Designing a small helical binder for a Streptomyces Nudix protein

How does a protein grip a surface whose side chains are already comfortable in water? That is the problem posed by this site on a Nudix hydrolase domain-containing protein from Streptomyces. A helix and its neighboring loops present several acidic groups, an arginine and some small nonpolar patches, and a binder must compensate for the water it displaces.

The target sequence is: MRRRVSAYAVVTRRDALLLTRLSAASPVFTPGLWHLPGGGIDPGEQPVEALARELAEETGLTLTGARLLDARTYAARRNGIDWHLVGLFYAVEVAPGTPVVVEAEGSTAAVAWRPRSGLTGAELSPAAADALTLLAHPAR

We start from this 72-residue minibinder: RRLSEEEVARLKAELAERVKAADDPEGAMKQFRREVYQIGAYNVIGPLVREYYKLRREDPEVAEKQARARRQ

Predicted structure:
């Protein structure tokens, strides 16, 4: 059993959600799924510090504001490793810009603004699916 | 808090200087980012990350040092 605390960015533009597609380097969730920008909080980092770093690496965008929305847990099994993940969800504002993956050898293969109406649960990580739920019920 | 564009540009130049001088470019980047975060202006972190990856791509000595560090 391994444990991880991650910070996730919920970034919206009109009806689209900013999503990242997982590469083969993904340690927890299945490659090919669409996931949220973010990742593990390193020792000594604050959650928003980690989120700003991960957002820049995975999407090239600059975090300019963040507000904690929710915390959720996930269990996952990958390559014989059982994971217990705590995900911290932030509503995130970004400076203008076109998203592009900056860290080429990382866990992110692609980044895109994905229209929410076109997303299916089968293509989403559990965290990305929960982000859609949070957006549908914002007073939670 | 938000830093001005001039302050951001100065910090990017200082990052470039430190990364080019370091034996461990990624370590230098991490340390500098932490120092800057402590002033409470996380809008600078994105520009710094982009500048760091630009240096890795465009500066052969930085790229070589980073490749060597990753093999360990």
């Amino acid at each position: 059993m391994r444990r991880r605390v991650s910070a996730y960015a919920v970034v919206t533009r009109r009806d689209a959600l900013l999503l990242t597609r997982l590469s083969a380097a993904s340690p927890v969730f299945t490659p090919g799924l669409w996931h949220l920008p973010g990742g593990g909080i390193d020792p000594g980092e604050q959650p928003v510090e980690a989120l700003a770093r991960e957002l820049a690496e995975e999407t090239g965008l600059t975090l300019t504001g963040a507000r904690l929305l929710d915390a959720r847990t996930y269990a996952a099994r990958r390559n014989g490793i059982d994971w217990h993940l705590v995900g911290l969800f932030y509503a995130v504002e970004v400076a203008p810009g076109t998203p592009v993956v900056v860290e080429a050898e990382g866990s992110t293969a692609a980044v895109a603004w994905r229209p929410r109406s076109g997303l299916t649960g089968a293509e989403l990580s559990p965290a990305a699916a929960d982000a859609l739920t949070l957006l549908a019920h914002p007073a939670r | 808090r938000r830093l001005s564009e001039e302050e951001v540009a100065r910090l990017k130049a200082e990052l470039a200087e430190r990364v080019k001088a370091a034996d461990d470019p990624e370590g230098a980047m991490k340390q500098f980012r932490r120092e800057v975060y402590q002033i409470g202006a996380y809008n600078v972190i994105g520009p710094l990350v982009r500048e760091y990856y630009k240096l890795r791509r465009e500066d052969p000595e930085v790229a070589e040092k980073q490749a060597r560090a990753r093999r360990q």

All structures and outcomes here are computed, not measured. Every edit is to the binder, and each mutant is made from, and compared with, the running best.

We begin with Arg70→Lys, where the arginine forms a salt bridge with target Glu105. The mutant ranks about the same and is set aside. Lysine makes no lasting contact, which suggests that this bridge contributes little.

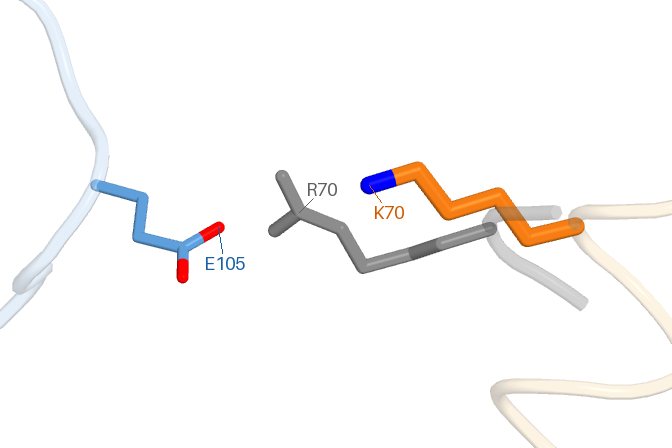
Arg70→Lys beside target Glu105, with the old side chain gray, the new one orange and target residues blue. In every panel, a dashed line is a polar contact in that particular model; only those that persist from model to model count as bonds in the text.

Val49→Thr changes a valine in the binder's third helix that rests against target Ala56 and Glu57. The edit is expected to hurt, and valine stays. The model cannot place the mutant reliably. Threonine has nearly valine's shape, so the likely cost is burying its hydroxyl.

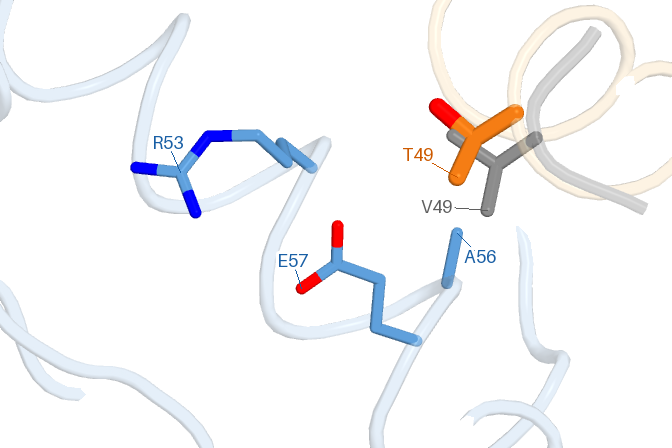
Val49→Thr with target Arg53, Ala56 and Glu57.

Now take Arg33→Lys, Tyr37→Arg and Ile45→Ala together. On the target, the arginine touches Arg53, the tyrosine Gln46 and Glu49, and the isoleucine Ala52. This mutant ranks far worse and is dropped. No convincing complex emerges; lost packing is plausible, but we cannot single out an edit.

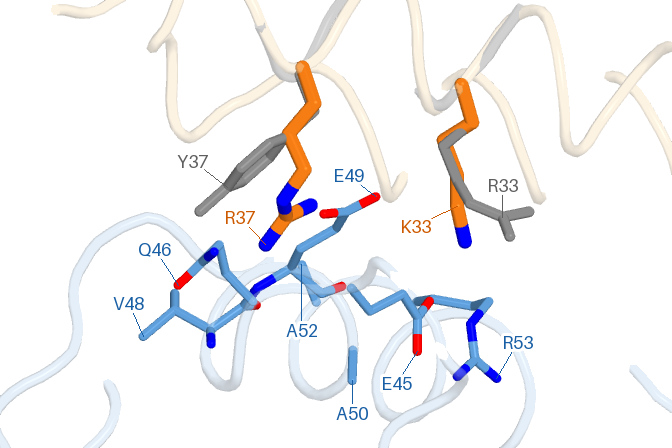
Tyr37→Arg and Arg33→Lys, laid onto the earlier design's pose, near target Gln46, Glu49 and Arg53.

Arg33→Glu reverses a charge lying against the target's positive Arg53. By the model, the mutant is much less likely to bind, so it is discarded. Its placement is uncertain. Perhaps repulsion from the target's surrounding acids outweighs attraction to a single arginine.

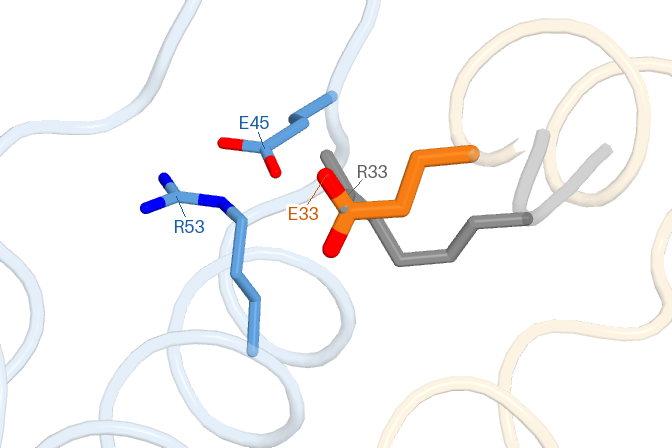
Arg33→Glu with target Glu45 and Arg53.

Asn43→Glu alters a third-helix residue that only grazes target Thr62 and Leu63. The modelled interaction is essentially unchanged, and asparagine remains. Glutamate reaches target Thr64, while binder Ile45 and Val49 gain contact with target Glu49 and Arg53, respectively. The extra contacts bring no evident benefit.

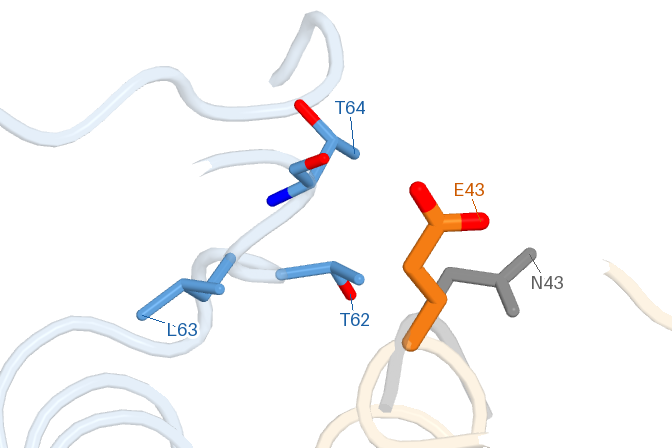
Asn43→Glu with target Thr62, Leu63 and Thr64.

In the second helix, Arg34→Tyr replaces the salt-bridge partner of target Glu49. This is computed to be strongly unfavorable and is not kept. With no dependable bound structure, we can only infer that a neutral ring suits this acidic patch less than a flexible cation.

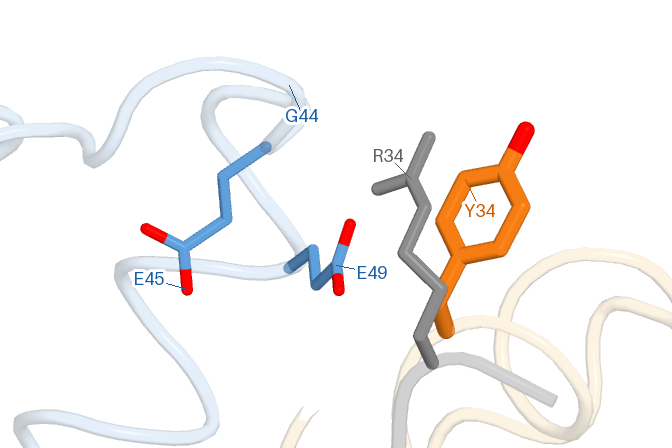
Arg34→Tyr with target Gly44, Glu45 and Glu49.

Consider Glu26→Lys with Arg33→Leu, both in the second helix. The glutamate has no stable partner, and the arginine lies against target Arg53. The modelled interaction gets much stronger, and this becomes the running best. Lys26 bridges to target Glu57, while Leu33 keeps the packing against target Arg53 without the repulsion. Binder Lys30 also pairs with target Asp42, though it nears target Arg53, and some contacts with target Gln46 and Thr62 disappear. Better charge matching is the likely reason, but the credit belongs to the pair.

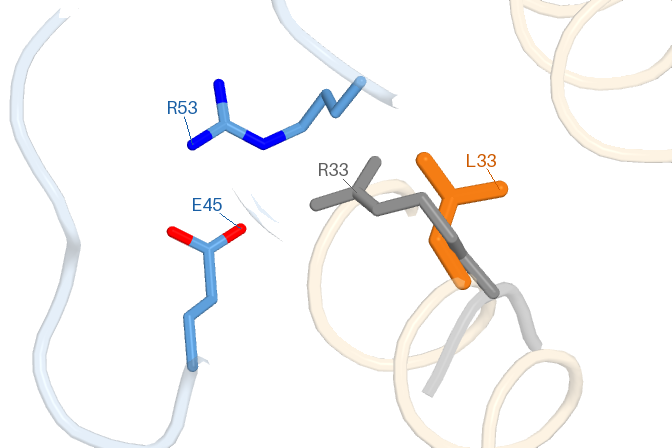
Arg33→Leu with target Glu45 and Arg53.

Asn43→Gly comes with Tyr53→Arg. The asparagine skims target Thr62; the tyrosine hydrogen-bonds to target Glu57 and lies along the target's Val102, Glu103 and Ala104. Together the edits are expected to hurt badly, and neither is retained. The binding arrangement becomes unclear. Losing the ring could cost packing, and glycine could loosen the helix.

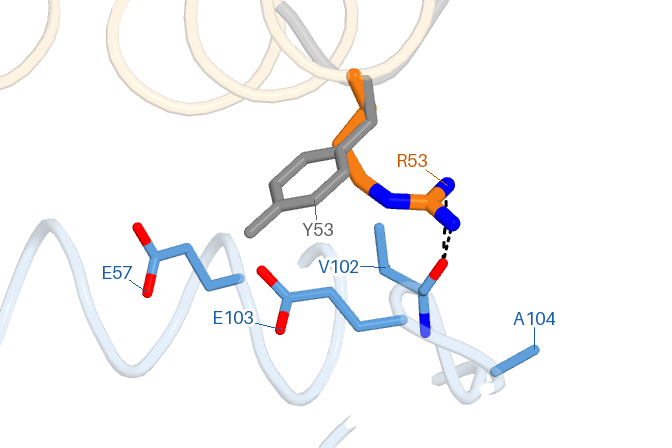
Tyr53→Arg with target Glu57, Val102, Glu103 and Ala104.

Next come Arg34→Lys and Val49→Gly. The arginine now leans on target Gly44 and Glu45, the valine on target Ala56 and Glu57. The mutant ranks much worse, leaving the running best in place. It has no trustworthy pose. Removing valine's side chain is a reasonable suspect, given the threonine result, though this pair cannot prove it.

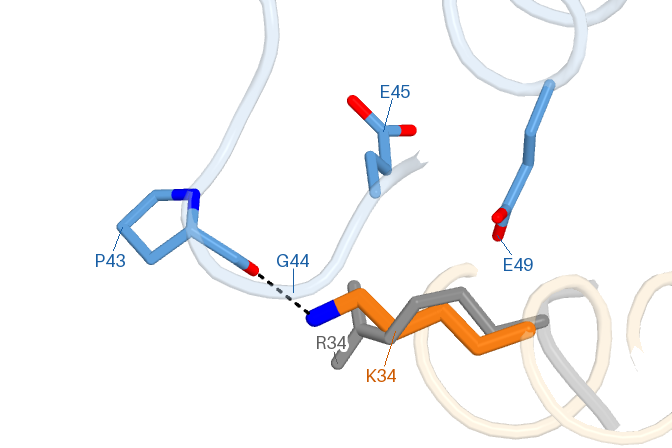
Arg34→Lys with target Pro43, Gly44, Glu45 and Glu49.

Another mutant combines Met29→Asn, Tyr37→Lys and Tyr53→Asn. The methionine brushes target Glu57, Tyr37 meets target Glu49, and Tyr53 spans target Glu57 and the loop around Glu103. The combination is computed to be highly unfavorable and is dropped. The model finds no clear way to seat it, possibly because both aromatic surfaces are gone.

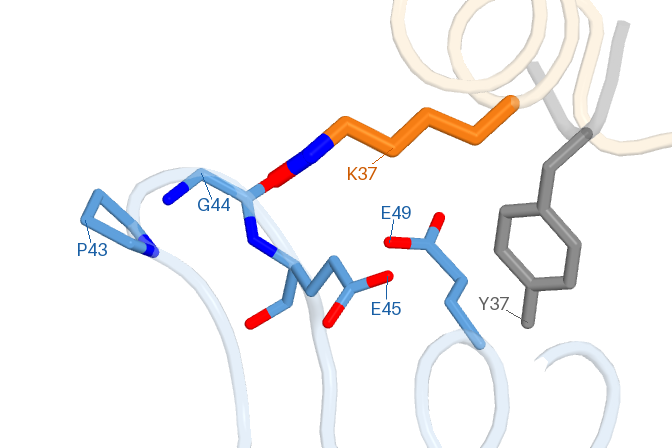
Tyr37→Lys with target Pro43, Gly44, Glu45 and Glu49.

Ile45→Lys changes the residue covering target Ala52. The modelled interaction gets far weaker, so isoleucine stays. The new contacts cannot be read with confidence, but an alanine methyl offers nothing to a charge, and this spot probably needs hydrocarbon.

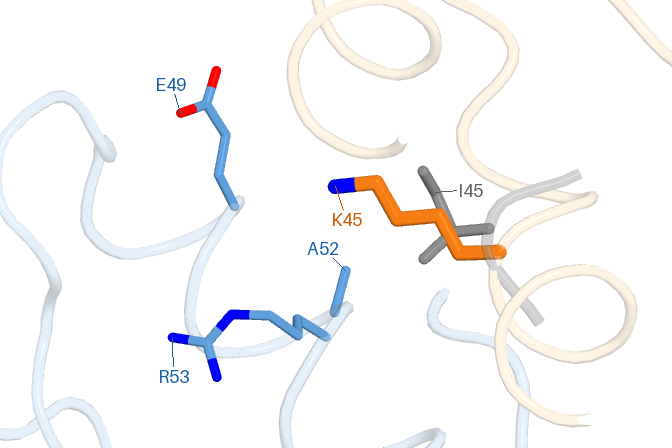
Ile45→Lys with target Glu49, Ala52 and Arg53.

With Asn43→His, we revisit the light contact with target Thr62. The ranking hardly moves, and the running best stands. Histidine touches that threonine just as faintly, apparently adding nothing.

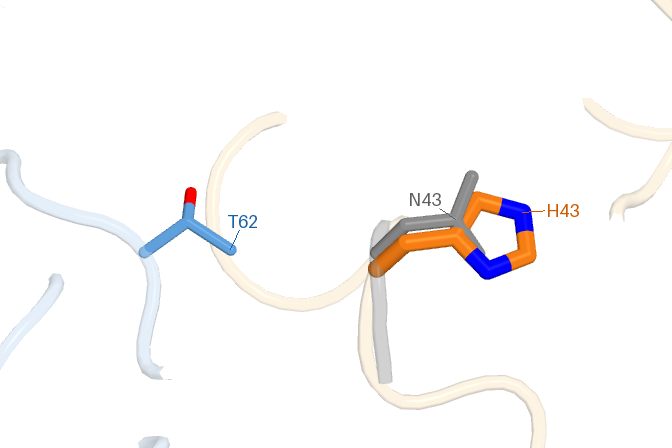
Asn43→His beside target Thr62.

Now combine Met29→His, Val49→Met and Arg50→Tyr. On the target, the methionine just reaches Glu57, the valine covers Ala56 and Glu57, and the arginine hydrogen-bonds to the backbone of Gly60. Binding is far less likely, by the model, and the edits are discarded. No reliable complex is predicted. Crowding at the valine site or loss of the hydrogen bond could be responsible.

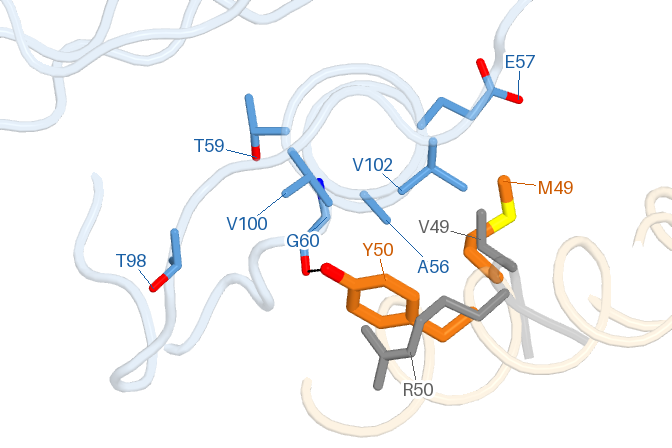
Val49→Met and Arg50→Tyr with target residues including Ala56, Glu57 and Gly60.

Arg70→His replaces an arginine that engages both the side chain and backbone of target Glu105. The edit is computed to be roughly neutral and is not adopted. Histidine loses both contacts, again suggesting that this fourth-helix link is dispensable.

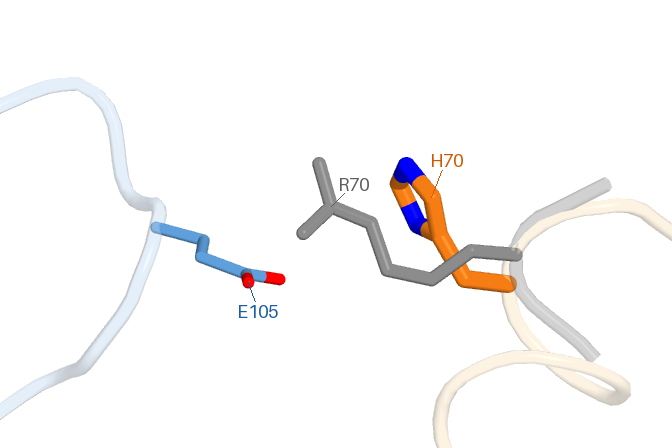
Arg70→His beside target Glu105.

Met29→Lys, Arg34→His and Tyr37→Arg all fall in the second helix. The old residues respectively graze target Glu57, rest on target Gly44 and Glu45, and cover target Glu49. The mutant ranks far worse and is set aside. Lys29 bridges to target Glu57 and Arg37 to target Glu45, but His34 has no steady partner, and binder Lys26 and Lys30 lose their bridges. The new pairs seem to come at the expense of existing interactions.

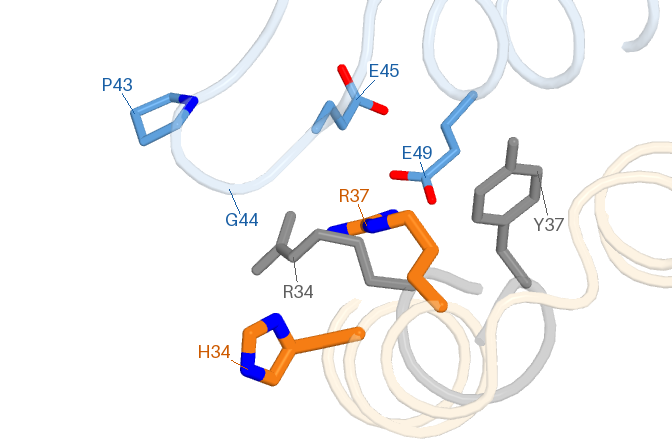
Tyr37→Arg and Arg34→His with target Pro43, Gly44, Glu45 and Glu49.

Here is Arg34→Lys alone, at the contact with target Gly44 and Glu45. It is expected to make little difference, and arginine remains. Lysine still touches target Gly44 and hydrogen-bonds to the backbone of target Pro43. Either cation appears to serve, which points to Val49→Gly as the trouble in the earlier pair.

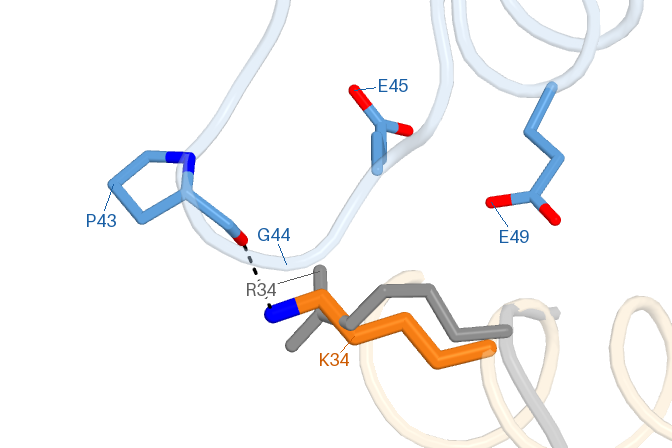
Arg34→Lys with target Pro43, Gly44, Glu45 and Glu49.

Asn43→Pro again changes the residue that skims target Thr62. This edit is expected to help greatly, and it joins the running best. Proline itself only brushes target Thr62 and Leu63, but binder Lys26 gains a bridge to target Glu103, Arg34 meets target Glu49, and Tyr37 regains target Gln46. Since glutamate and histidine changed little here, proline may act by constraining the backbone early in the third helix.

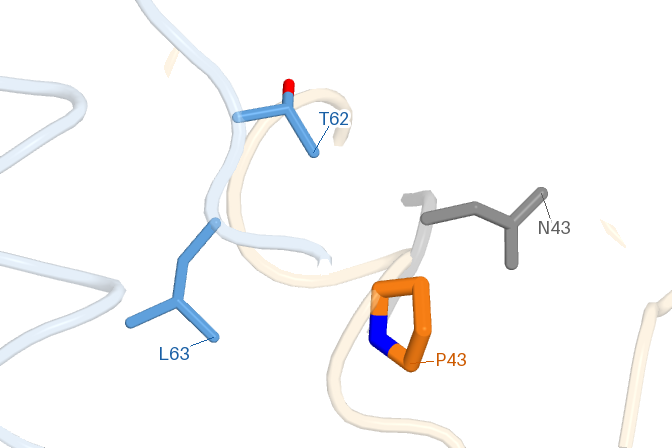
Asn43→Pro with target Thr62 and Leu63.

Take Asp23→Pro, Gln38→Asp and Tyr42→Ile. Neither the loop aspartate nor the second-helix glutamine holds a target contact, while the tyrosine rests on target Leu63. The mutant ranks better, and all three edits are kept. Pro23 and Asp38 have no steady target partners, and Ile42 lightly touches target Val48 and Leu63. Binder Lys26 replaces Lys30 as the like charge near target Arg53. These contacts do not explain the gain.

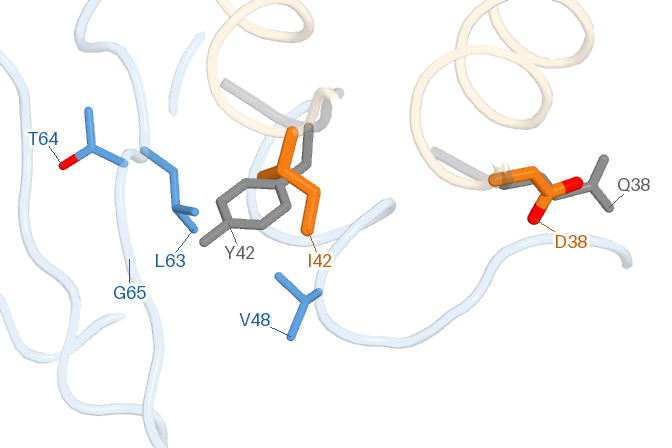
Tyr42→Ile and Gln38→Asp with target Val48, Leu63, Thr64 and Gly65.

That mutant is the overall best. It carries Asp23→Pro, Glu26→Lys, Arg33→Leu, Gln38→Asp, Tyr42→Ile and Asn43→Pro, ranks far better than the start, and has a confidently predicted interface.

Its sequence is: RRLSEEEVARLKAELAERVKAAPDPKGAMKQFLREVYDIGAIPVIGPLVREYYKLRREDPEVAEKQARARRQ

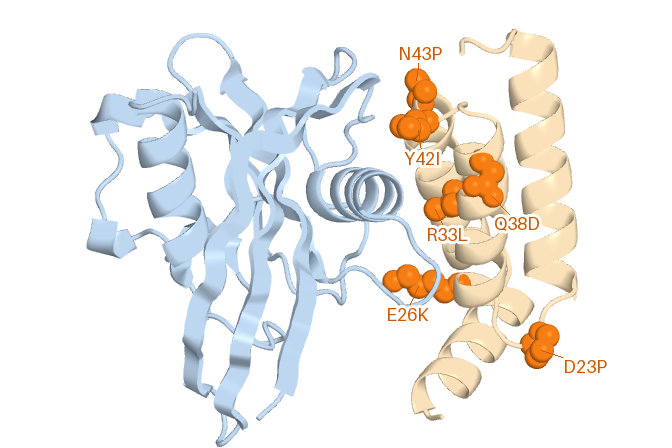
The whole complex, with the target pale blue, the binder pale orange and side chains that differ from the start as orange spheres.

So what does this target want? The predictions favor a nonpolar center, with binder Leu33, Ile45 and Val49 against the target's Ala52, Arg53 and Ala56. Flanking it, binder Tyr37 covers target Gln46 and Glu49, Tyr53 covers target Glu57, Val102 and Glu103, and Arg50 hydrogen-bonds to target Gly60 and Thr62, although those three were only edited in combinations.

Around that center, the predictions favor flexible cations: Lys26 toward target Glu57 and Glu103, Lys30 toward target Asp42, and arginine or lysine at binder position 34. They also favor proline at binder position 43, while Arg70 appears optional. They argue against polar or charged replacements for binder Ile45 and Val49, against glycine at 49, an acid at 33 or a ring at 34, and against trading the flanking tyrosines for positive charge simply because the target is acidic.